User: The target is a bacterial KilA-N DNA-binding domain-containing protein. Its site mixes greasy helical surface with charged side chains, so a minibinder has to cover nonpolar groups while leaving the charges with partners or water. How does the starting design meet that problem?

Target sequence: MKMRKDDLTGEGLIPMQRIQRSILLLRRERVILDRDLAELYGVENRALKQAVKRNPDRFPSDFMFELNETEVAFLVSQSVIPSKRELGGAAPYAFTEQGVAMLSSVLRSSQAVQVLFSVQN

Starting design: MTDEELARAFRRAFNAYKAAFPGDSPDEDRGFVEGAYGFHALVELSDYISANPGASLDEIRRVAKRLKREAKEKVEAFMAQ

Folding the sequences together gives this model.
């Protein structure tokens, strides 16, 4: 089925564009934000954040960090995340490679590779 | 970074993880490894898209499928050691 214009606005491009925008460079580290990880895992962002909060010893600052106001303002200016007002006042969490590994462990995802790569046609 | 260099880095990270959390289940251990290789593969896909702005959607889908398959194979090889 031909989806030329629908591909630009539709299902086939959205997962790829979200993957491309999901990998950020913050504090000299490749990171992914909680909202994007939650979407990739198919869980509520609130549930993902609760899992982190219940396991504070598993998420030192080199695994996960909360964005500061400067970082939030920058990403908003680049249209990477919605405005601070639309975020509801909660700062996003950023996960490094080891943080994603730990989160996958905590969530007991037996197919985290498959979940992270759930690119729909 | 070569596949061997990446595997050594992930082995060091995994050993540190096991030392810190020795009571975790096999599913949690596997989750850690899958998360590491999965995130790396996602970074590779992101880098590909950025380096190839003219790539078609079909080309990007083929690369994503290949990277996913390779990541799964690397996880299995890692866990078999």
């Amino acid at each position: 089925m031909k989806m030329r214009k629908d591909d630009l606005t539709g299902e086939g491009l959205i997962p790829m564009q979200r993957i491309q925008r999901s990998i950020l460079l913050l504090r000299r580290e490749r990171v992914i934000l909680d909202r994007d990880l939650a979407e990739l895992y198919g869980v509520e962002n609130r549930a993902l954040k609760q899992a982190v909060k219940r396991n504070p010893d598993r998420f030192p600052s080199d695994f996960m960090f909360e964005l500061n106001e400067t970082e939030v303002a920058f990403l908003v200016s680049q249209s990477v995340i919605p405005s601070k007002r639309e975020l509801g006042g909660a700062a996003p969490y950023a996960f490094t490679e080891q943080g994603v590994a730990m989160l996958s462990s905590v969530l007991r995802s037996s197919q985290a590779v498959q979940v992270l790569f759930s690119v729909q046609n | 970074m070569t596949d061997e260099e990446l595997a050594r880095a992930f082995r060091r990270a995994f050993n540190a993880y096991k030392a810190a959390f020795p009571g975790d289940s096999p599913d949690e251990d596997r989750g850690f490894v899958e998360g590491a290789y999965g995130f790396h593969a996602l970074v590779e896909l992101s880098d590909y898209i950025s380096a190839n702005p003219g790539a078609s959607l079909d080309e990007i889908r083929r690369v994503a499928k290949r990277l996913k398959r390779e990541a799964k194979e690397k996880v299995e090889a890692f866990m078999a050691q």

Expert: Every structure and outcome here is computed, and none rests on measurement. The binder's first helix and following loop lie against the target's E97, M102, S105 and R58. Its second helix runs past the target's A101 and V100 toward I23, and its third reaches the target's M16 and F117. This design is the current lead until another outranks it.

User: Is the binder change F32→G predicted to be favourable?

Expert: No, it is predicted to be unfavourable. F32, on the second helix, rests against the target's A101 and M102, and with glycine the binder has no reliable placement. Losing the ring probably uncovers that nonpolar patch, and glycine may also loosen the helix.

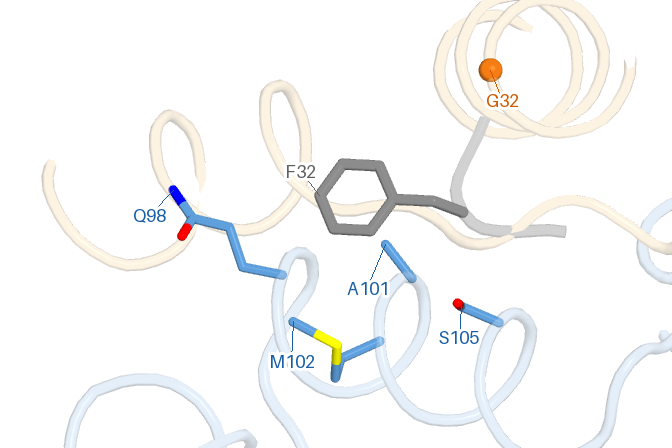
F32→G is overlaid on the earlier pose, with the old side chain gray, the new residue orange and target Q98, A101, M102 and S105 blue. In every panel, a dashed line is a polar contact in that particular model; the text counts only contacts that most of the models share.

User: Would the F21→H design lose grip on the target?

Expert: Yes, its predicted grip loosens greatly. F21 sits in the binder's loop against the target's D57, R58 and M102. Histidine yields no dependable pose, perhaps because its smaller, more polar ring is a poorer match for methionine and the carbon stem of arginine.

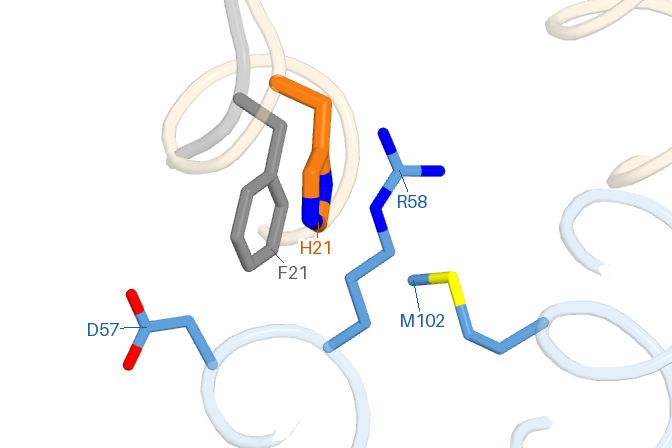
F21→H is shown beside target D57, R58 and M102.

User: Does Y17→L/E34→F show enhanced affinity over the current lead?

Expert: No, predicted affinity is sharply diminished. On the first helix, Y17 touches the target's M102 and hydrogen-bonds to S105. On the second, E34 lies along the target's S110 to V113 and hydrogen-bonds to the A112 backbone. Neither new side chain can make such bonds, and the pose becomes uncertain, but either change could be responsible.

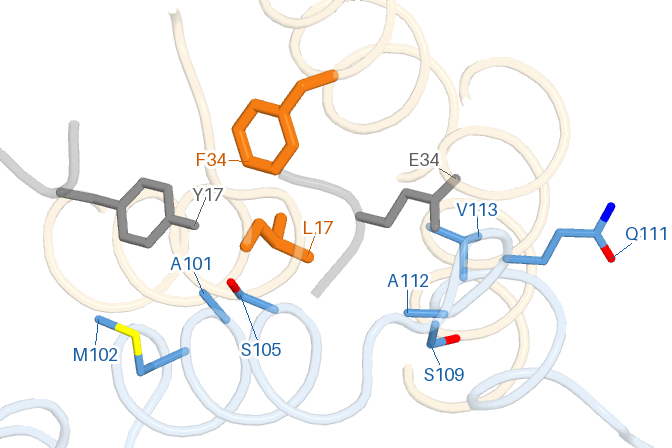
Y17→L/E34→F is overlaid on the earlier pose near target M102, S105, Q111, A112 and V113.

User: True or false: G38→Y/L42→F binds less tightly than the current lead.

Expert: True, it is predicted to bind far less tightly. On the second helix, G38 only grazes the target's V113, L116 and F117, while L42 meets its I19 and F117. No convincing complex emerges, possibly because two added rings crowd this surface.

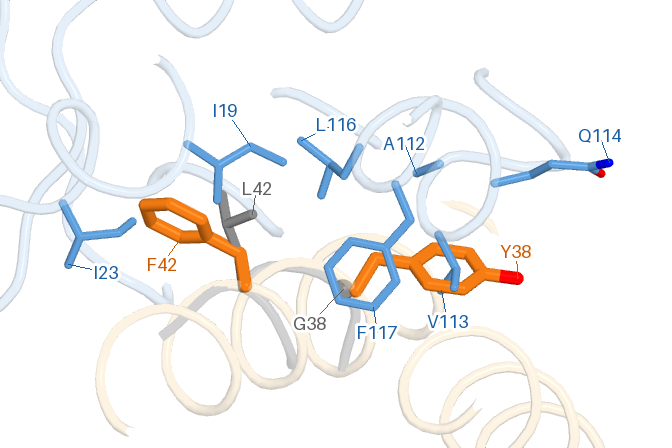
G38→Y/L42→F is overlaid on the earlier pose near target I19, I23, V113, L116 and F117.

User: Could you say whether D24→R/F32→R is favourable?

Expert: It is computed to be unfavourable. The loop's D24 forms a salt bridge with the target's R58, which arginine would repel. The other arginine puts charge where F32 covers the target's A101 and M102. Either mismatch could explain why the binder has no settled position.

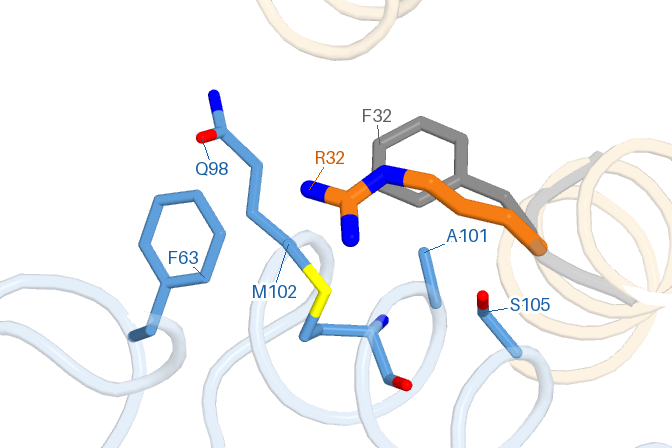
F32→R is overlaid on the earlier pose near target F63, Q98, A101, M102 and S105.

User: Would F39→V/A64→L loosen the binder's hold?

Expert: Yes, its modelled hold is much looser. F39 reaches from the second helix to the target's I23, V31, I32, E97 and V100, whereas A64, on the third, only brushes the target's M16 and F117. The new pose is unreliable. Valine may be too short to fill the ring's place, though this pair cannot isolate it.

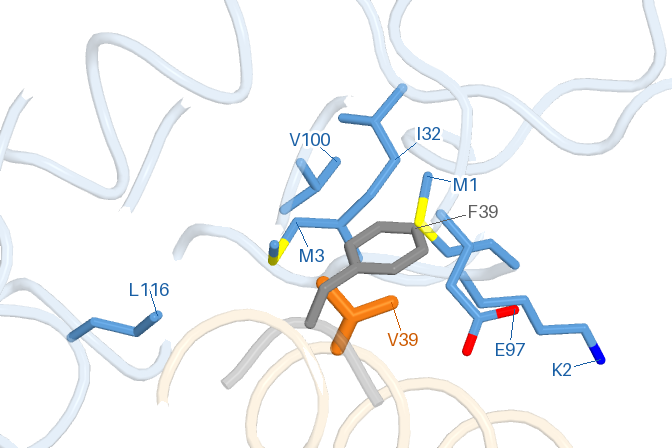
F39→V is shown with target residues including I32, E97, V100 and L116.

User: Does F21→S/K72→F have higher affinity than the current lead?

Expert: No, its expected affinity is lower. Serine removes the ring lying against the target's D57, R58 and M102, and phenylalanine replaces a third-helix lysine beside the target's V113 and Q114. Lost loop packing is a plausible cause, but there is no trustworthy pose to confirm it.

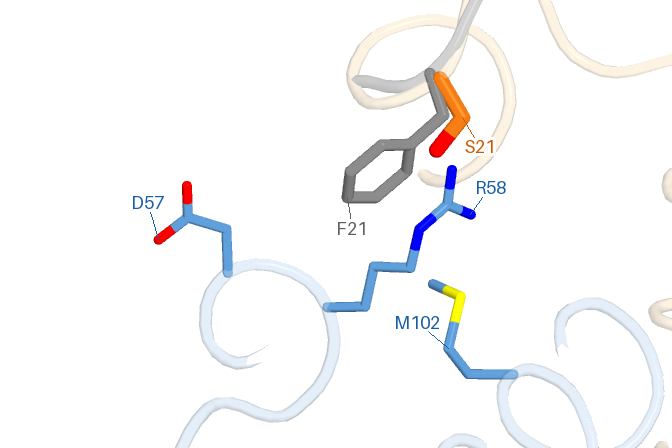
F21→S is overlaid on the earlier pose beside target D57, R58 and M102.

User: True or false: F21→H/K68→L weakens binding.

Expert: True, predicted binding is far weaker. The third helix's K68 leans on the target's F117, and where leucine would sit is unresolved. F21→H is already very costly alone, and leucine evidently fails to compensate.

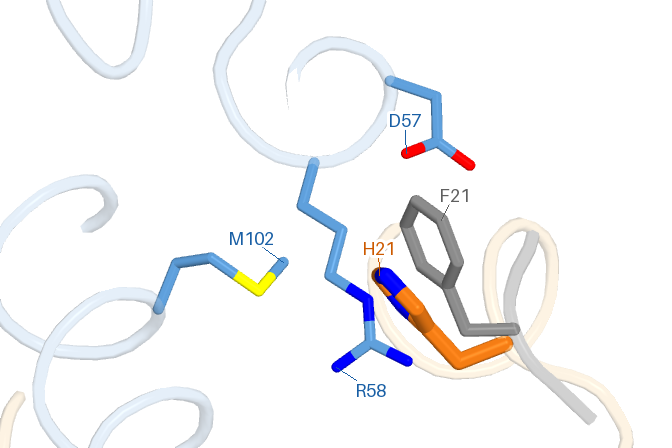
F21→H appears with target D57, R58 and M102.

User: Is F39→L a favourable change?

Expert: No, the prediction is strongly unfavourable. Leucine keeps the greasy character, yet the binder loses its defined placement. The target's patch around I23, I32 and V100 seems to need the size and flat shape of the ring.

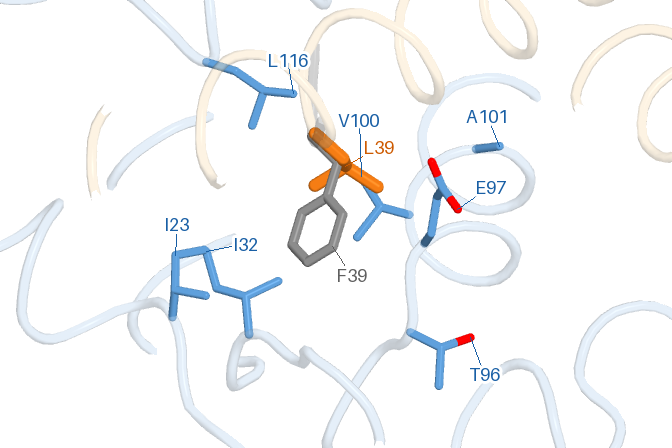
F39→L is overlaid on the earlier pose among target I23, I32, T96, E97 and V100.

User: If G35→A were made, would it lose grip?

Expert: Yes, its computed grip loosens greatly. G35, on the second helix, skims the target's V100, A101, S104, A112 and L116. Alanine usually suits a helix, but here gives no credible pose. The chains probably approach too closely to admit even a methyl group.

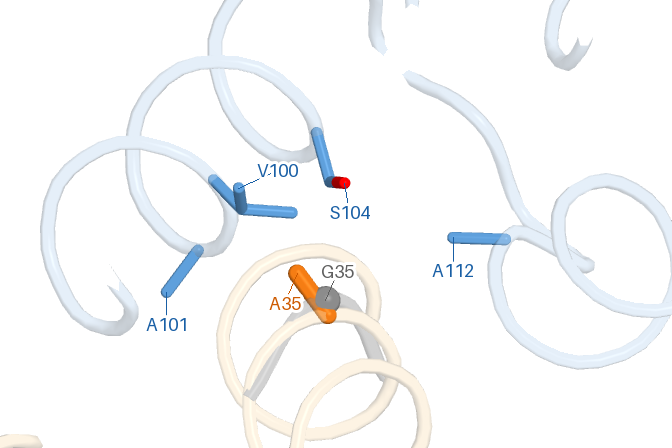
G35→A is overlaid on the earlier pose facing target V100, A101, S104 and A112.

User: Does F21→I/A41→R enhance affinity?

Expert: No, modelled affinity falls steeply. Branched isoleucine may fit poorly where F21 meets the target's R58 and M102, and arginine brings bulk and charge where the second helix's A41 touches the target's F117. The placement is uncertain, and the two effects cannot be separated.

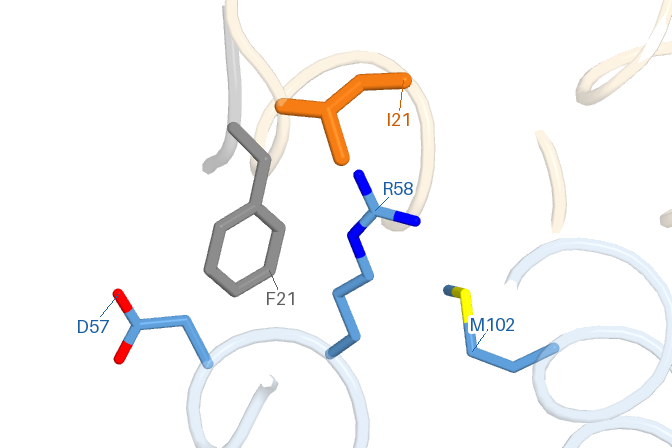
F21→I is shown beside target D57, R58 and M102.

User: True or false: A9→K/E28→A binds less tightly than the current lead.

Expert: False; it is predicted to bind more tightly and becomes the current lead. On the first helix, A9 has no steady partner, but K9 forms a salt bridge with the target's E97. On the second, A28 gives up glutamate's bridge to the target's R108 and its packing against S105, while keeping the backbone hydrogen bond to S105. Elsewhere, binder K72 gains contact with target F117, and binder L45 loses target I19. The new bridge and alanine's preference for helices may together outweigh the losses.

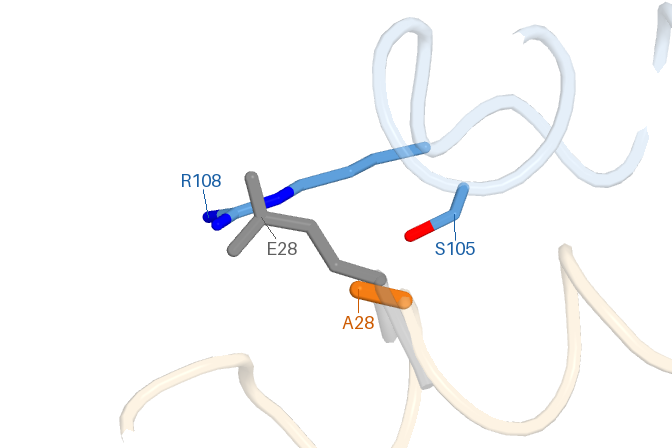
E28→A is shown beside target S105 and R108.

User: On that background, is F39→I/K72→R favourable?

Expert: No, it is predicted to be very unfavourable. Arginine preserves the charge of K72, next to the target's F117, while isoleucine removes the F39 ring, and no clear pose remains. The earlier leucine result makes ring loss the likelier cause.

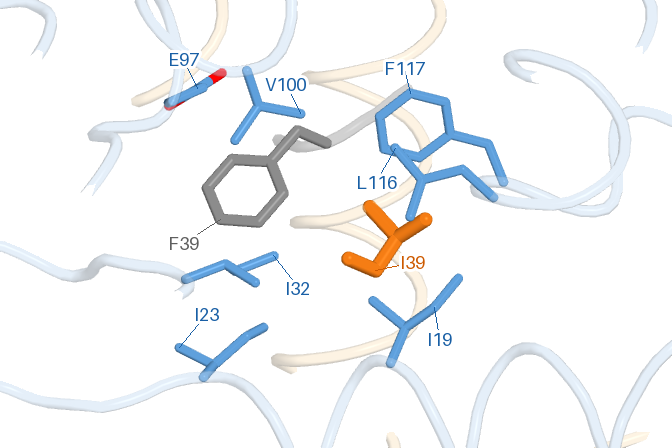
F39→I is shown among target I19, I23, I32, E97 and V100.

User: Would G38→Y alone lose grip?

Expert: Yes, its expected grip loosens. Tyrosine presses against the target's F117, which glycine hardly reaches, but the binder loses its H40 hydrogen bond to target E97, its I49 contact with target M16 and its K68 contact with F117. Making room for the ring may disturb the wider fit.

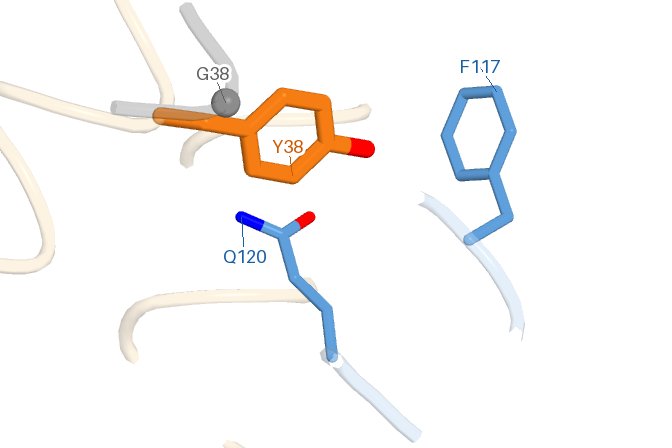
G38→Y is shown beside target F117 and Q120.

User: Does F10→Y show enhanced affinity over the current lead?

Expert: Yes, predicted affinity is greatly enhanced, and the change is carried forward. In the preceding lead, the first helix's F10 only grazes the target's E97. Tyrosine lies against that glutamate and hydrogen-bonds to it, so the added hydroxyl probably drives the gain. Binder F39 and S46 also pick up target R30 and I23, respectively, although the H40 bond to E97 disappears and binder E34 and K72 leave target F117.

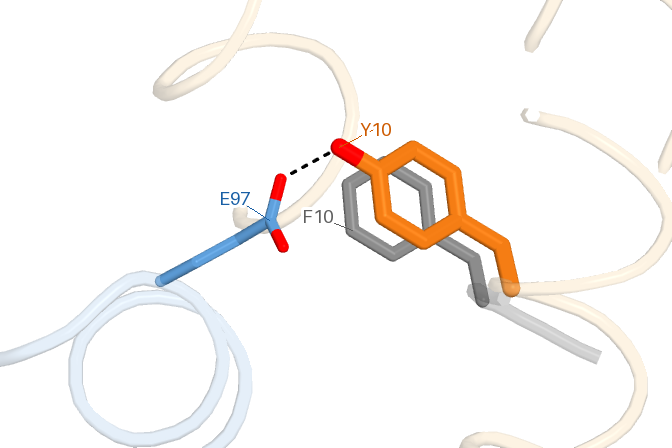
F10→Y is shown beside target E97.

User: True or false: A13→T/A36→L binds less tightly.

Expert: False; modelled binding is tighter, making this the current lead. On the first helix, T13 meets the target's Q98, where alanine has no lasting contact. On the second, L36 rests on the target's A101, which alanine only brushes. Binder F39 adds target T96, and the binder's own R30 no longer sits near the like-charged target R108. Fuller packing and less repulsion may both help, with neither change isolated.

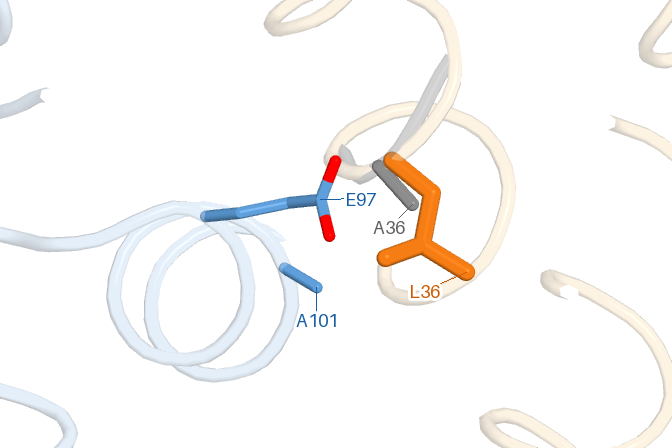
A36→L is shown beside target E97 and A101.

User: Could you say whether L42→A/R61→W is favourable?

Expert: It is predicted to be about neutral, so the current lead stays. L42 sits against the target's I23, whereas alanine scarcely reaches I19 or I23. On the third helix, R61 skims the target's M16, while tryptophan meets its G12. Binder A64 gains target M16, but binder R30 again approaches target R108. These gains and losses may cancel.

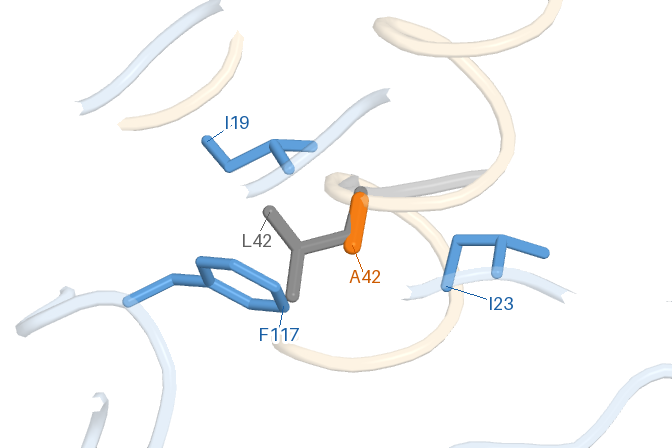
L42→A is shown near target I19, I23 and F117, with the old binder overlaid on the new pose.

User: Would F32→W/G35→E lose grip on the target?

Expert: Yes, its predicted grip is far looser. The binder adopts a different pose: W32 has no steady partner, whereas F32 covers the target's A101, M102 and S105, and E35 lands on the target's M16 and Q20. Glutamate probably cannot fit where glycine sits, consistent with the alanine result, though tryptophan may contribute.

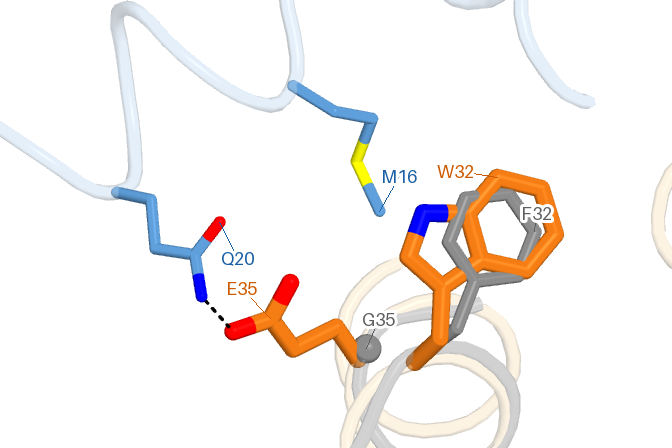
F32→W/G35→E is shown with target M16 and Q20, with the old binder overlaid on the new pose.

User: Does A28→E/G35→A improve affinity over the current lead?

Expert: No, computed affinity is greatly diminished. A28 makes a backbone hydrogen bond to the target's S105, and G35 lies just off its V100, A101 and S104. The changed design has no reliable pose. Since the starting design accommodates E28, crowding at position 35 is the likelier cause.

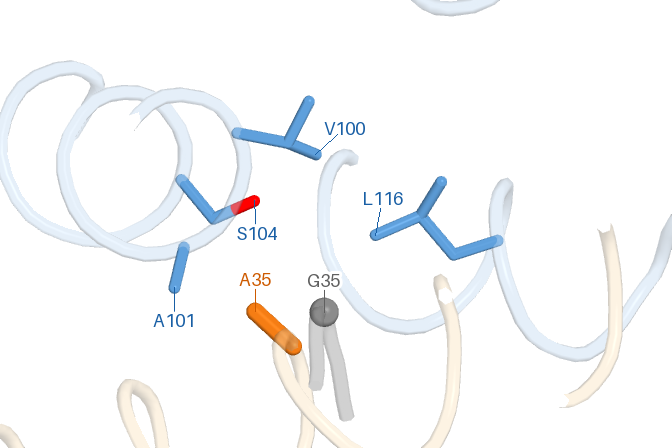
G35→A is shown facing target V100, A101, S104 and L116.

User: Which design ranks best overall?

Expert: The design carrying A9→K/F10→Y/A13→T/E28→A/A36→L ranks far above the start, and its interface is predicted with confidence.

Final design: MTDEELARKYRRTFNAYKAAFPGDSPDADRGFVEGLYGFHALVELSDYISANPGASLDEIRRVAKRLKREAKEKVEAFMAQ

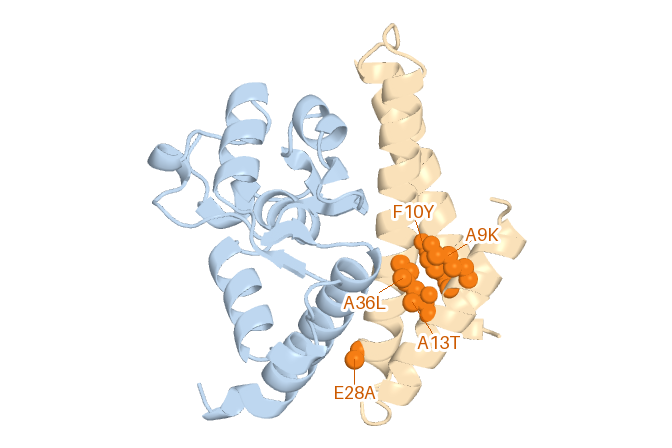
The whole final complex shows the target in pale blue and the binder in pale orange, with side chains that differ from the start as orange spheres.

User: What does this target want from a binder?

Expert: The predictions favour phenylalanine at three binder positions: F21 against the target's R58 and M102, F32 over its A101 and M102, and F39 beside its I32 and V100. They also favour glycine at binder position 35, where space appears tight.

Around that core, they favour polar partners for the target's E97, most clearly the binder's Y10, with K9 supplying a salt bridge. Binder T13 and L36 add packing on target Q98 and A101, although they, like K9 and A28, are supported only as a pair. The best design also keeps Y17 bonded to target S105 and D24 paired with target R58, while its E34 pairs with target R108. Its L42, V43, L45, L57 and I60 cover the greasy strip formed by the target's I23, I19 and M16.

The predictions argue against replacing the three phenylalanines, even with other greasy residues, adding a side chain at position 35, or placing a bulky ring at position 38. An extra contact seems to help only when the surrounding fit survives.